Designing a nanobody against an ABM domain-containing protein

How does a binder grip a surface that sets exposed hydrophobic side chains among lysines and glutamates? This site, on an ABM domain-containing protein from Alphaproteobacteria, poses that problem across a helix and a neighbouring strand, whose backbone offers hydrogen bonds of its own.

Target sequence: MYARIINITAQSETQLTMWQEMFKNIGSKNLTELGAIQITLTKISPNKAVLVNIYKDKNTAVKVFQNTKDKVSELSKLLKMEINEGEVVFSQNLLTQE

Starting nanobody: EVQLLESGGGLVQPGGSLRLSCAASGRILRTFESAWFRQAPGKERELVSEIYLGDVTNYADSVKGRFTISRDNSKNTLYLQMNSLKPEDTAVYYCNAFIQVNGVLEDYWGQGTLVTVSS

In silico complex, binder last:
Amino acid sequence: MYARIINITAQSETQLTMWQEMFKNIGSKNLTELGAIQITLTKISPNKAVLVNIYKDKNTAVKVFQNTKDKVSELSKLLKMEINEGEVVFSQNLLTQE
Amino acid sequence: EVQLLESGGGLVQPGGSLRLSCAASGRILRTFESAWFRQAPGKERELVSEIYLGDVTNYADSVKGRFTISRDNSKNTLYLQMNSLKPEDTAVYYCNAFIQVNGVLEDYWGQGTLVTVSS
């Protein structure tokens, strides 16, 4: 598995809230269609959030990047984005365990 | 300020080889995608090869098996090894990189280096 981690800093709480709603309604569906197997959006503070996207492998993550990079570039001019990525070395979902 | 500078172009005979370099300078947080493009006289600019984070590569059909893209992360330098050169490879070659600087992601371009393949 391969993870892409995006730290987002908005100019205001209102800007982050608007982006979060658009992401939940539109962006998340697009990422799922392109191959994301897990998507987590976490609000850190009124103007900061962290998006974590998991893919089955690096090649899938690259294809998603190439299909979204123009939109990401435009958004990064409005909401500051810091992107890091790498191999997932451990993952466990305890919420679905019985 | 991010700057890309190509080097290694020149005149070479058909069947010869050249190695292009693209040195990146400035306060670069991360380079995600790098590419070589070329533009022959009277033609539109075309993609030659691209590399993602140093290891996922793609090539135009016209250069497959002859050209090799690579990146040296320690030197922030992109390379294009061009073998078995043909007159139709004659073009200005441009370095392109999709780079993260201070939270903003966008493409950067070099000024180009001329490759002439002529007998």

Residues are numbered sequentially along each chain, without an antibody numbering scheme. All structures and binding effects described here are computed, and none is measured.

At the outset, the nanobody's Phe32, Tyr52 and Phe98, one from each CDR loop, gather around Phe65 on the target's helix, while CDR3 hydrogen-bonds to the strand at Met81 and Ile83. Each mutant is compared with the working design, the best so far, which begins as the starting nanobody.

1. What happens with R30N in CDR1 and L53Y and V56R in CDR2? The mutant is a far poorer predicted binder. Arg30 only grazes the target's strand, while Leu53 rests on the target's Glu85 and Val56 on its Val62. Extra bulk, or a positive charge near the target's Lys58, may fit badly, but no reliable pose emerges and the three mutations cannot be separated.

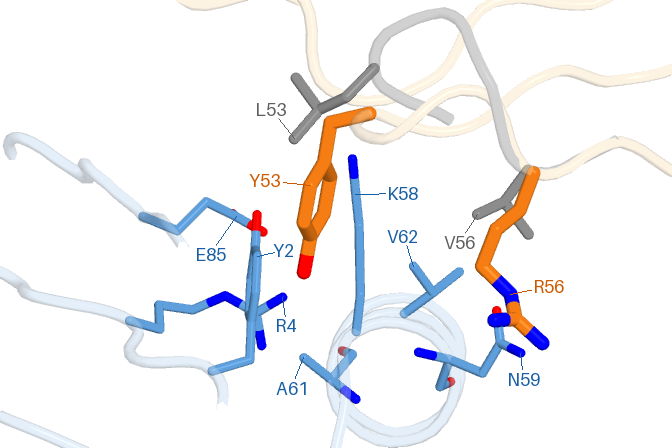
L53Y and V56R, laid onto the earlier pose near the target's Lys58, Val62 and Glu85, with old side chains gray, new ones orange and target residues blue. Here and below, any dashes link polar atoms that lie close in one sampled model; the description keeps to bonds found in a majority of the models.

2. How does CDR3 respond to F98L, L105Q and E106D? Together they are predicted to be harmful. Phe98 lies against the target's Phe65, Lys69 and Ser73, Leu105 covers its Ile83, and Glu106 is peripheral. A smaller side chain at 98 and a polar one at 105 could weaken that packing, though the mutant's placement is too uncertain to tell.

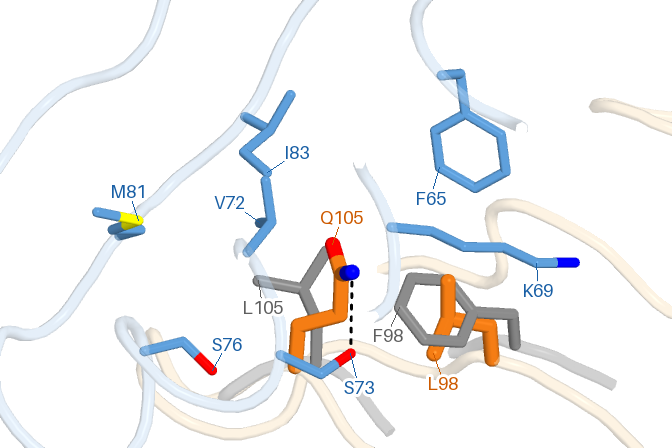
L105Q and F98L beside the target's Phe65, Lys69, Ser73 and Ile83.

3. What does one more carbon do in the CDR3 mutation V104L? It is predicted to be neutral. Valine just brushes the target's Ser76, Lys77 and Lys80, whereas leucine settles against the first two. Covering this polar rim seems to earn little, and valine stays.

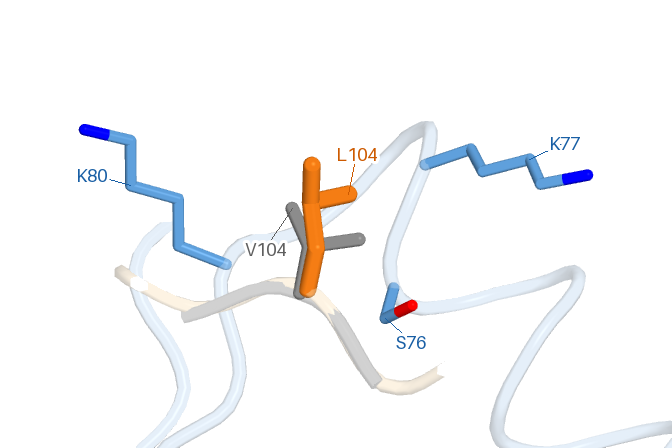
V104L near the target's Ser76, Lys77 and Lys80.

4. What follows from Y52Q in CDR2 with F98S and G103E in CDR3? The set is predicted to be strongly deleterious, and the mutant cannot be placed with confidence. Tyr52 touches the target's Lys58, Val62 and Phe65 and hydrogen-bonds to its Arg4 and Glu85, while Gly103 pairs backbone to backbone with its Met81. Losing two rings around Phe65 is a plausible cause, as is crowding that pairing.

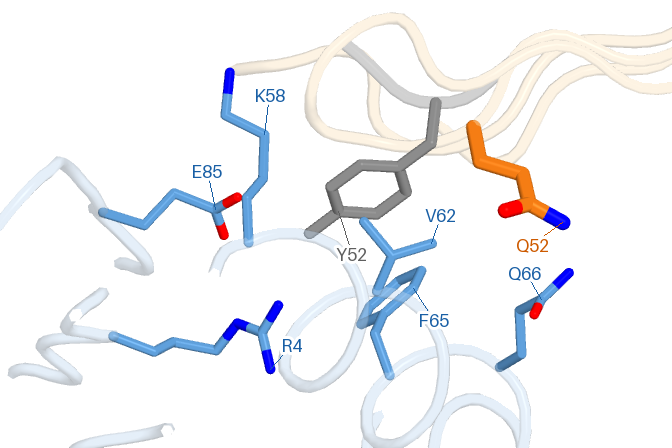
Y52Q among the target's Arg4, Lys58, Val62, Phe65 and Glu85.

5. How does F32I, which trades a CDR1 ring for a branched chain, fare? It is predicted to be harmless, but brings no gain and is not kept. Phenylalanine touches the target's Phe65 and Ile83; isoleucine retains only Phe65. New contacts may compensate, including a hydrogen bond from the binder's Arg30 to the Ile83 backbone.

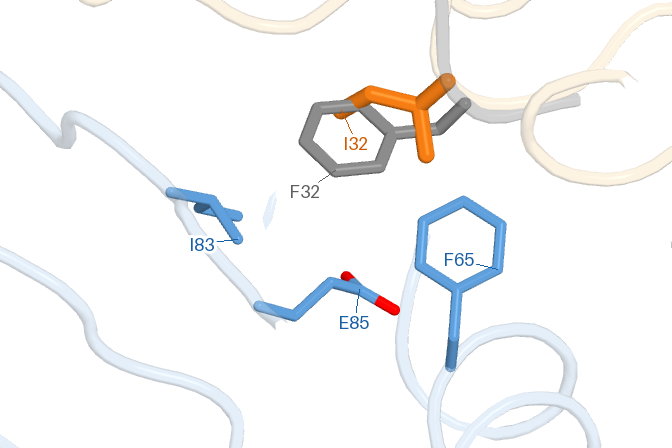
F32I next to the target's Phe65, Ile83 and Glu85.

6. And what of F32G at the same position? This mutant is a poorer predicted binder, with no dependable pose. Glycine has no side chain to offer the target's Phe65 or Ile83, and it makes the loop more flexible. Taken with isoleucine, it suggests that position 32 needs some bulk, though not necessarily a ring.

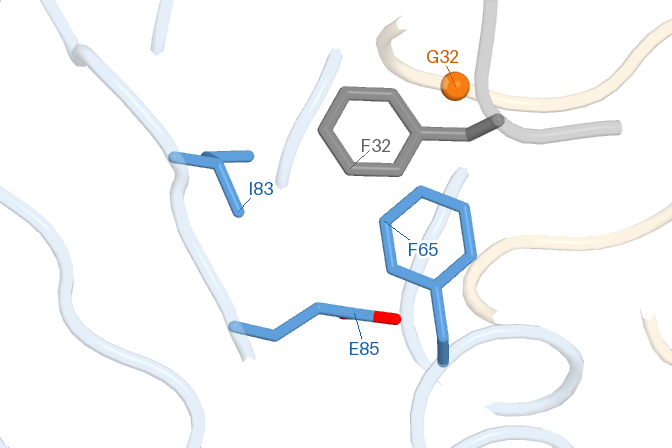
F32G with the target's Phe65, Ile83 and Glu85.

7. What does V56T do in CDR2, exchanging a methyl for a hydroxyl? It is predicted to be deleterious. Valine sits on the target's Val62, but threonine leaves it and merely skims Asn59. The binder's Glu33 also loses its hydrogen bond to the target's Gln66, and Tyr52 loses some packing. Since the shapes are so similar, polarity is the likely problem.

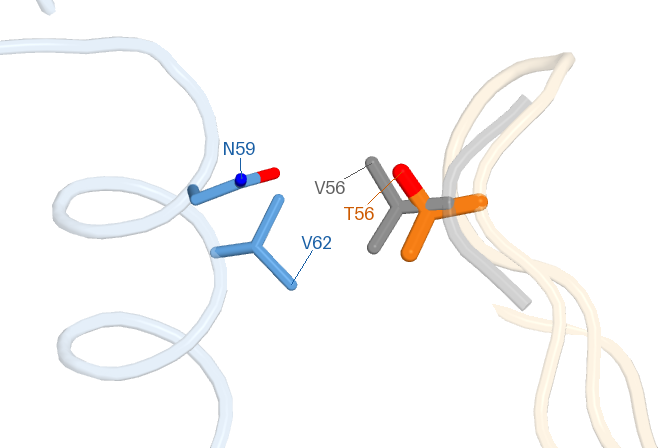
V56T near the target's Asn59 and Val62.

8. Where does L105R in CDR3 lead? It is predicted to be very harmful. Leu105 lays its side chain on the target's Ile83 and hydrogen-bonds through its backbone to Ser73 and Ser76 on the target's helix. No credible pose is found with arginine, whose long, charged side chain probably suits this seam between helix and strand badly.

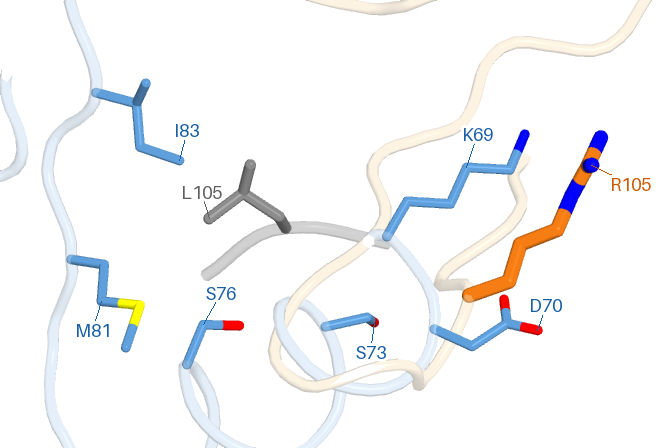
L105R, laid onto the earlier pose, near the target's Ser73, Ser76, Met81 and Ile83.

9. What comes of L53I in CDR2 with F98L and L105Y in CDR3? The result is a much poorer predicted binder. All three side chains are reshaped where they meet the target, at Glu85, Phe65 and Ile83 respectively. Tyrosine may be too large or leucine too small, but without a trustworthy pose or single mutants, the cause stays open.

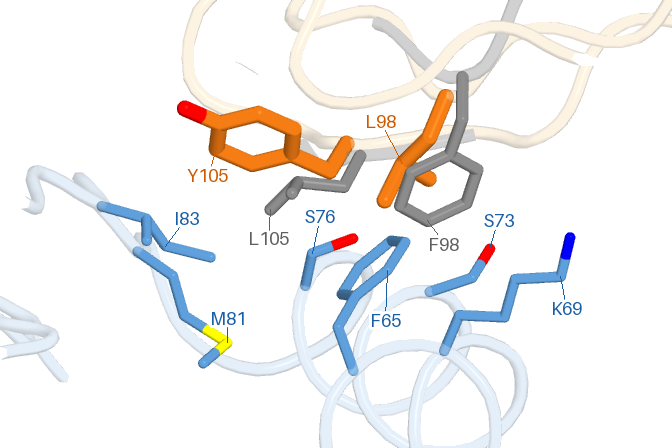
L105Y and F98L near the target's Phe65, Lys69, Ser73 and Ile83.

10. How do Y52G and V56I in CDR2 combine with L105M in CDR3? They are predicted to be severely deleterious, leaving the binding mode unresolved. Isoleucine and methionine preserve the nonpolar character that faces the target's Val62 and Ile83. Glycine removes the whole Tyr52 side chain, with its packing and hydrogen bonds, making it the leading suspect, though it is never tested alone.

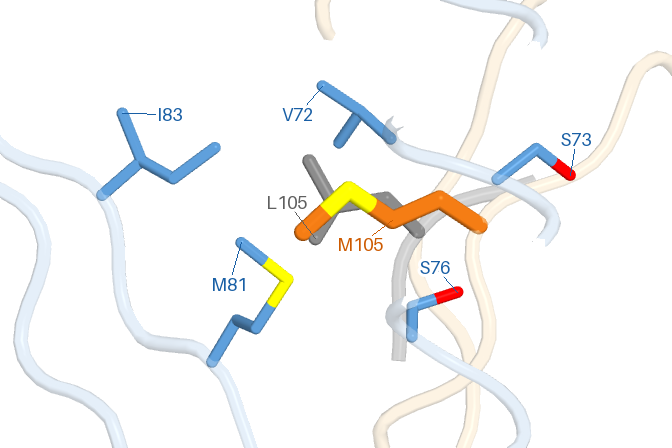
L105M among the target's Val72, Ser73, Ser76, Met81 and Ile83.

11. What does reversing a CDR1 charge with E33K do? The mutation is predicted to be neutral and is left behind. Glutamate forms a salt bridge with the target's Lys69 and a hydrogen bond with its Gln66; lysine gives up both and leans on Phe65. Meanwhile, the binder's Tyr52 shifts its hydrogen bonding to Gln66, and its Gly54 backbone reaches the target's Lys58, perhaps offsetting the loss.

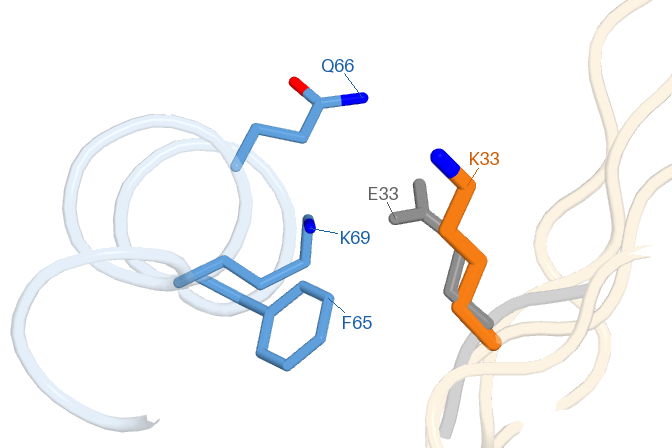
E33K beside the target's Phe65, Gln66 and Lys69.

12. What about one mutation in each loop, F32H, G54S and V104R? The trio is predicted to be beneficial and becomes the working design. His32 preserves the packing on the target's Phe65 and Ile83, and Arg104 stays peripheral. Unlike glycine, Ser54 makes steady contact, touching the target's Tyr2 and Lys58 and hydrogen-bonding to Lys58 through its backbone. The binder's Arg30 bonds to the Ile83 backbone, and Tyr52 exchanges the target's Arg4 and Glu85 for Gln66. No single mutation can be given the credit.

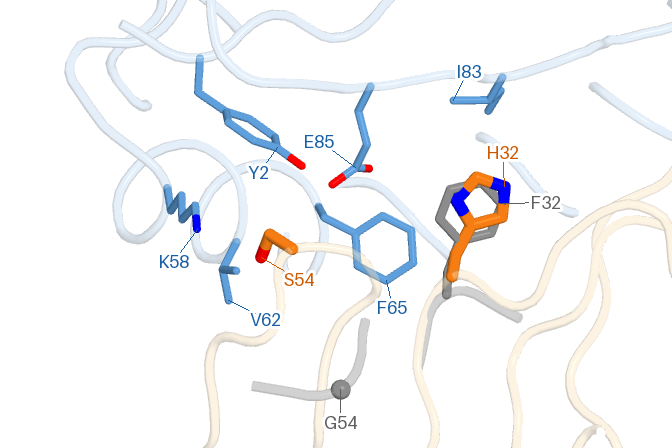
F32H and G54S near the target's Tyr2, Lys58, Phe65 and Ile83.

13. What is the effect of turning a CDR3 amide into an acid with Q100E? It is predicted to be helpful and joins the working design. Both side chains lie against the target's Glu82 and hydrogen-bond to its Ile83 backbone, and the binder's Leu29 loses its contact with Glu82. These contacts do not explain the gain, especially with two acids now adjacent.

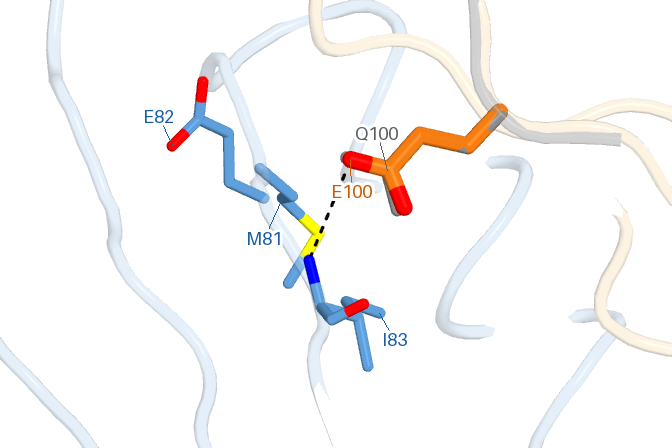
Q100E alongside the target's Met81, Glu82 and Ile83.

14. How does removing a CDR2 side chain with D55G turn out? It is predicted to be harmless, with no advantage, so aspartate remains. Asp55 forms a salt bridge with the target's Lys58 in the starting nanobody, but has no steady partner in the working design. Glycine has none either, so there is apparently little to lose.

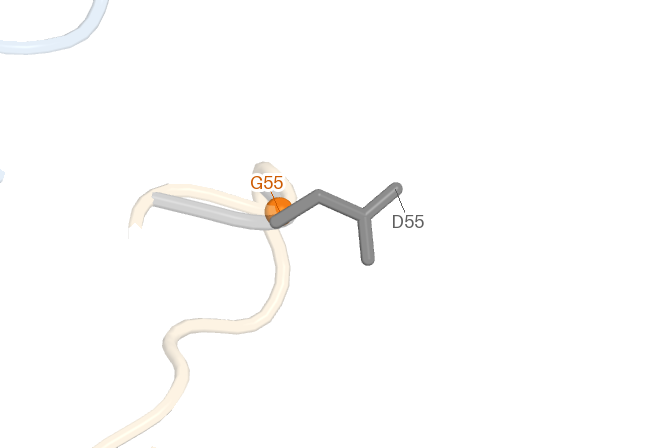
D55G, with no target residue close enough to be drawn.

15. What does the added charge of N102D do in CDR3? The prediction is neutral, and the mutation is not adopted. Asparagine hardly reaches the target's Lys80, while aspartate forms a salt bridge with it. An exposed ion pair may only repay the cost of taking both charges partly out of water.

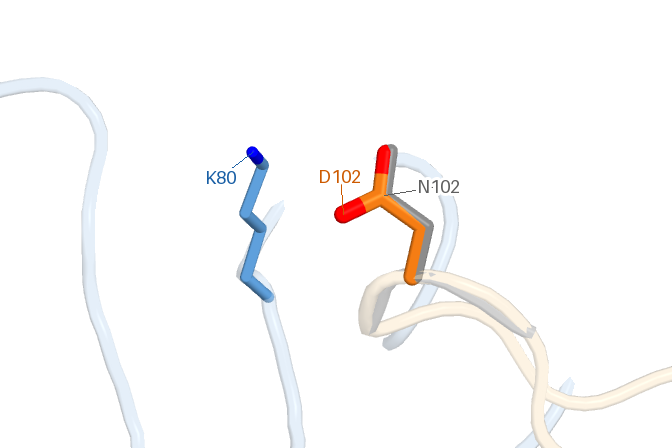
N102D and the target's Lys80.

16. What results from E33Q, D55G and L105H, spread over the three loops? The combination is predicted to be neutral, leaving the working design unchanged. Gln33 replaces the salt bridge to the target's Lys69 with a hydrogen bond, and Gly55 makes no steady contact. His105 keeps leucine's interactions, adds packing on the target's Val72 and Ser76, and bonds to its Met81 backbone. Elsewhere, the binder's Glu50 loses a hydrogen bond to the target's Gln66, while an unfavorable approach of its Asp107 to the target's Asp70 disappears. Gains and losses may cancel.

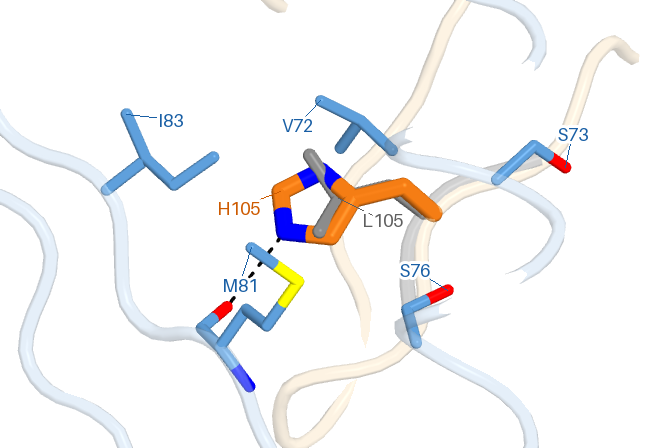
L105H among the target's Val72, Ser73, Ser76, Met81 and Ile83.

The best design overall carries F32H, G54S, Q100E and V104R. It is a far better predicted binder than the starting nanobody, and its interface is modelled with confidence.

Final nanobody: EVQLLESGGGLVQPGGSLRLSCAASGRILRTHESAWFRQAPGKERELVSEIYLSDVTNYADSVKGRFTISRDNSKNTLYLQMNSLKPEDTAVYYCNAFIEVNGRLEDYWGQGTLVTVSS

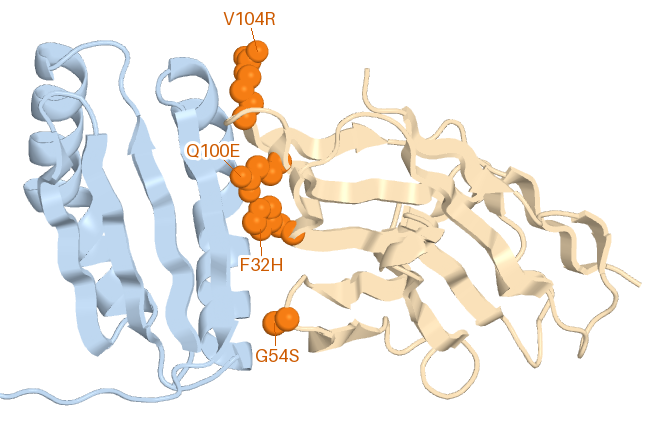
The whole final complex, with the target pale blue, the binder pale orange and side chains that differ from the start as orange spheres.

So what does this target want? The predictions favor covering its Phe65, Ile83 and Val62. On the binder, that means some bulk at 32, whether phenylalanine, isoleucine or histidine, and nonpolar valine at 56. Tyr52 and Phe98 appear worth keeping, although they are only changed in combination. Leucine suits 105, and histidine is tolerated there alongside other mutations. The favored design also hydrogen-bonds to the target's strand through Arg30, Glu100 and Gly103, and to its helix through the backbones of Ser54 and Leu105.

The predictions argue against glycine at 32, threonine at 56, arginine at 105 and mutants that remove the rings around the target's Phe65. Salt bridges at binder positions 33 and 102 appear optional, and extra packing at 104 brings no predicted gain by itself.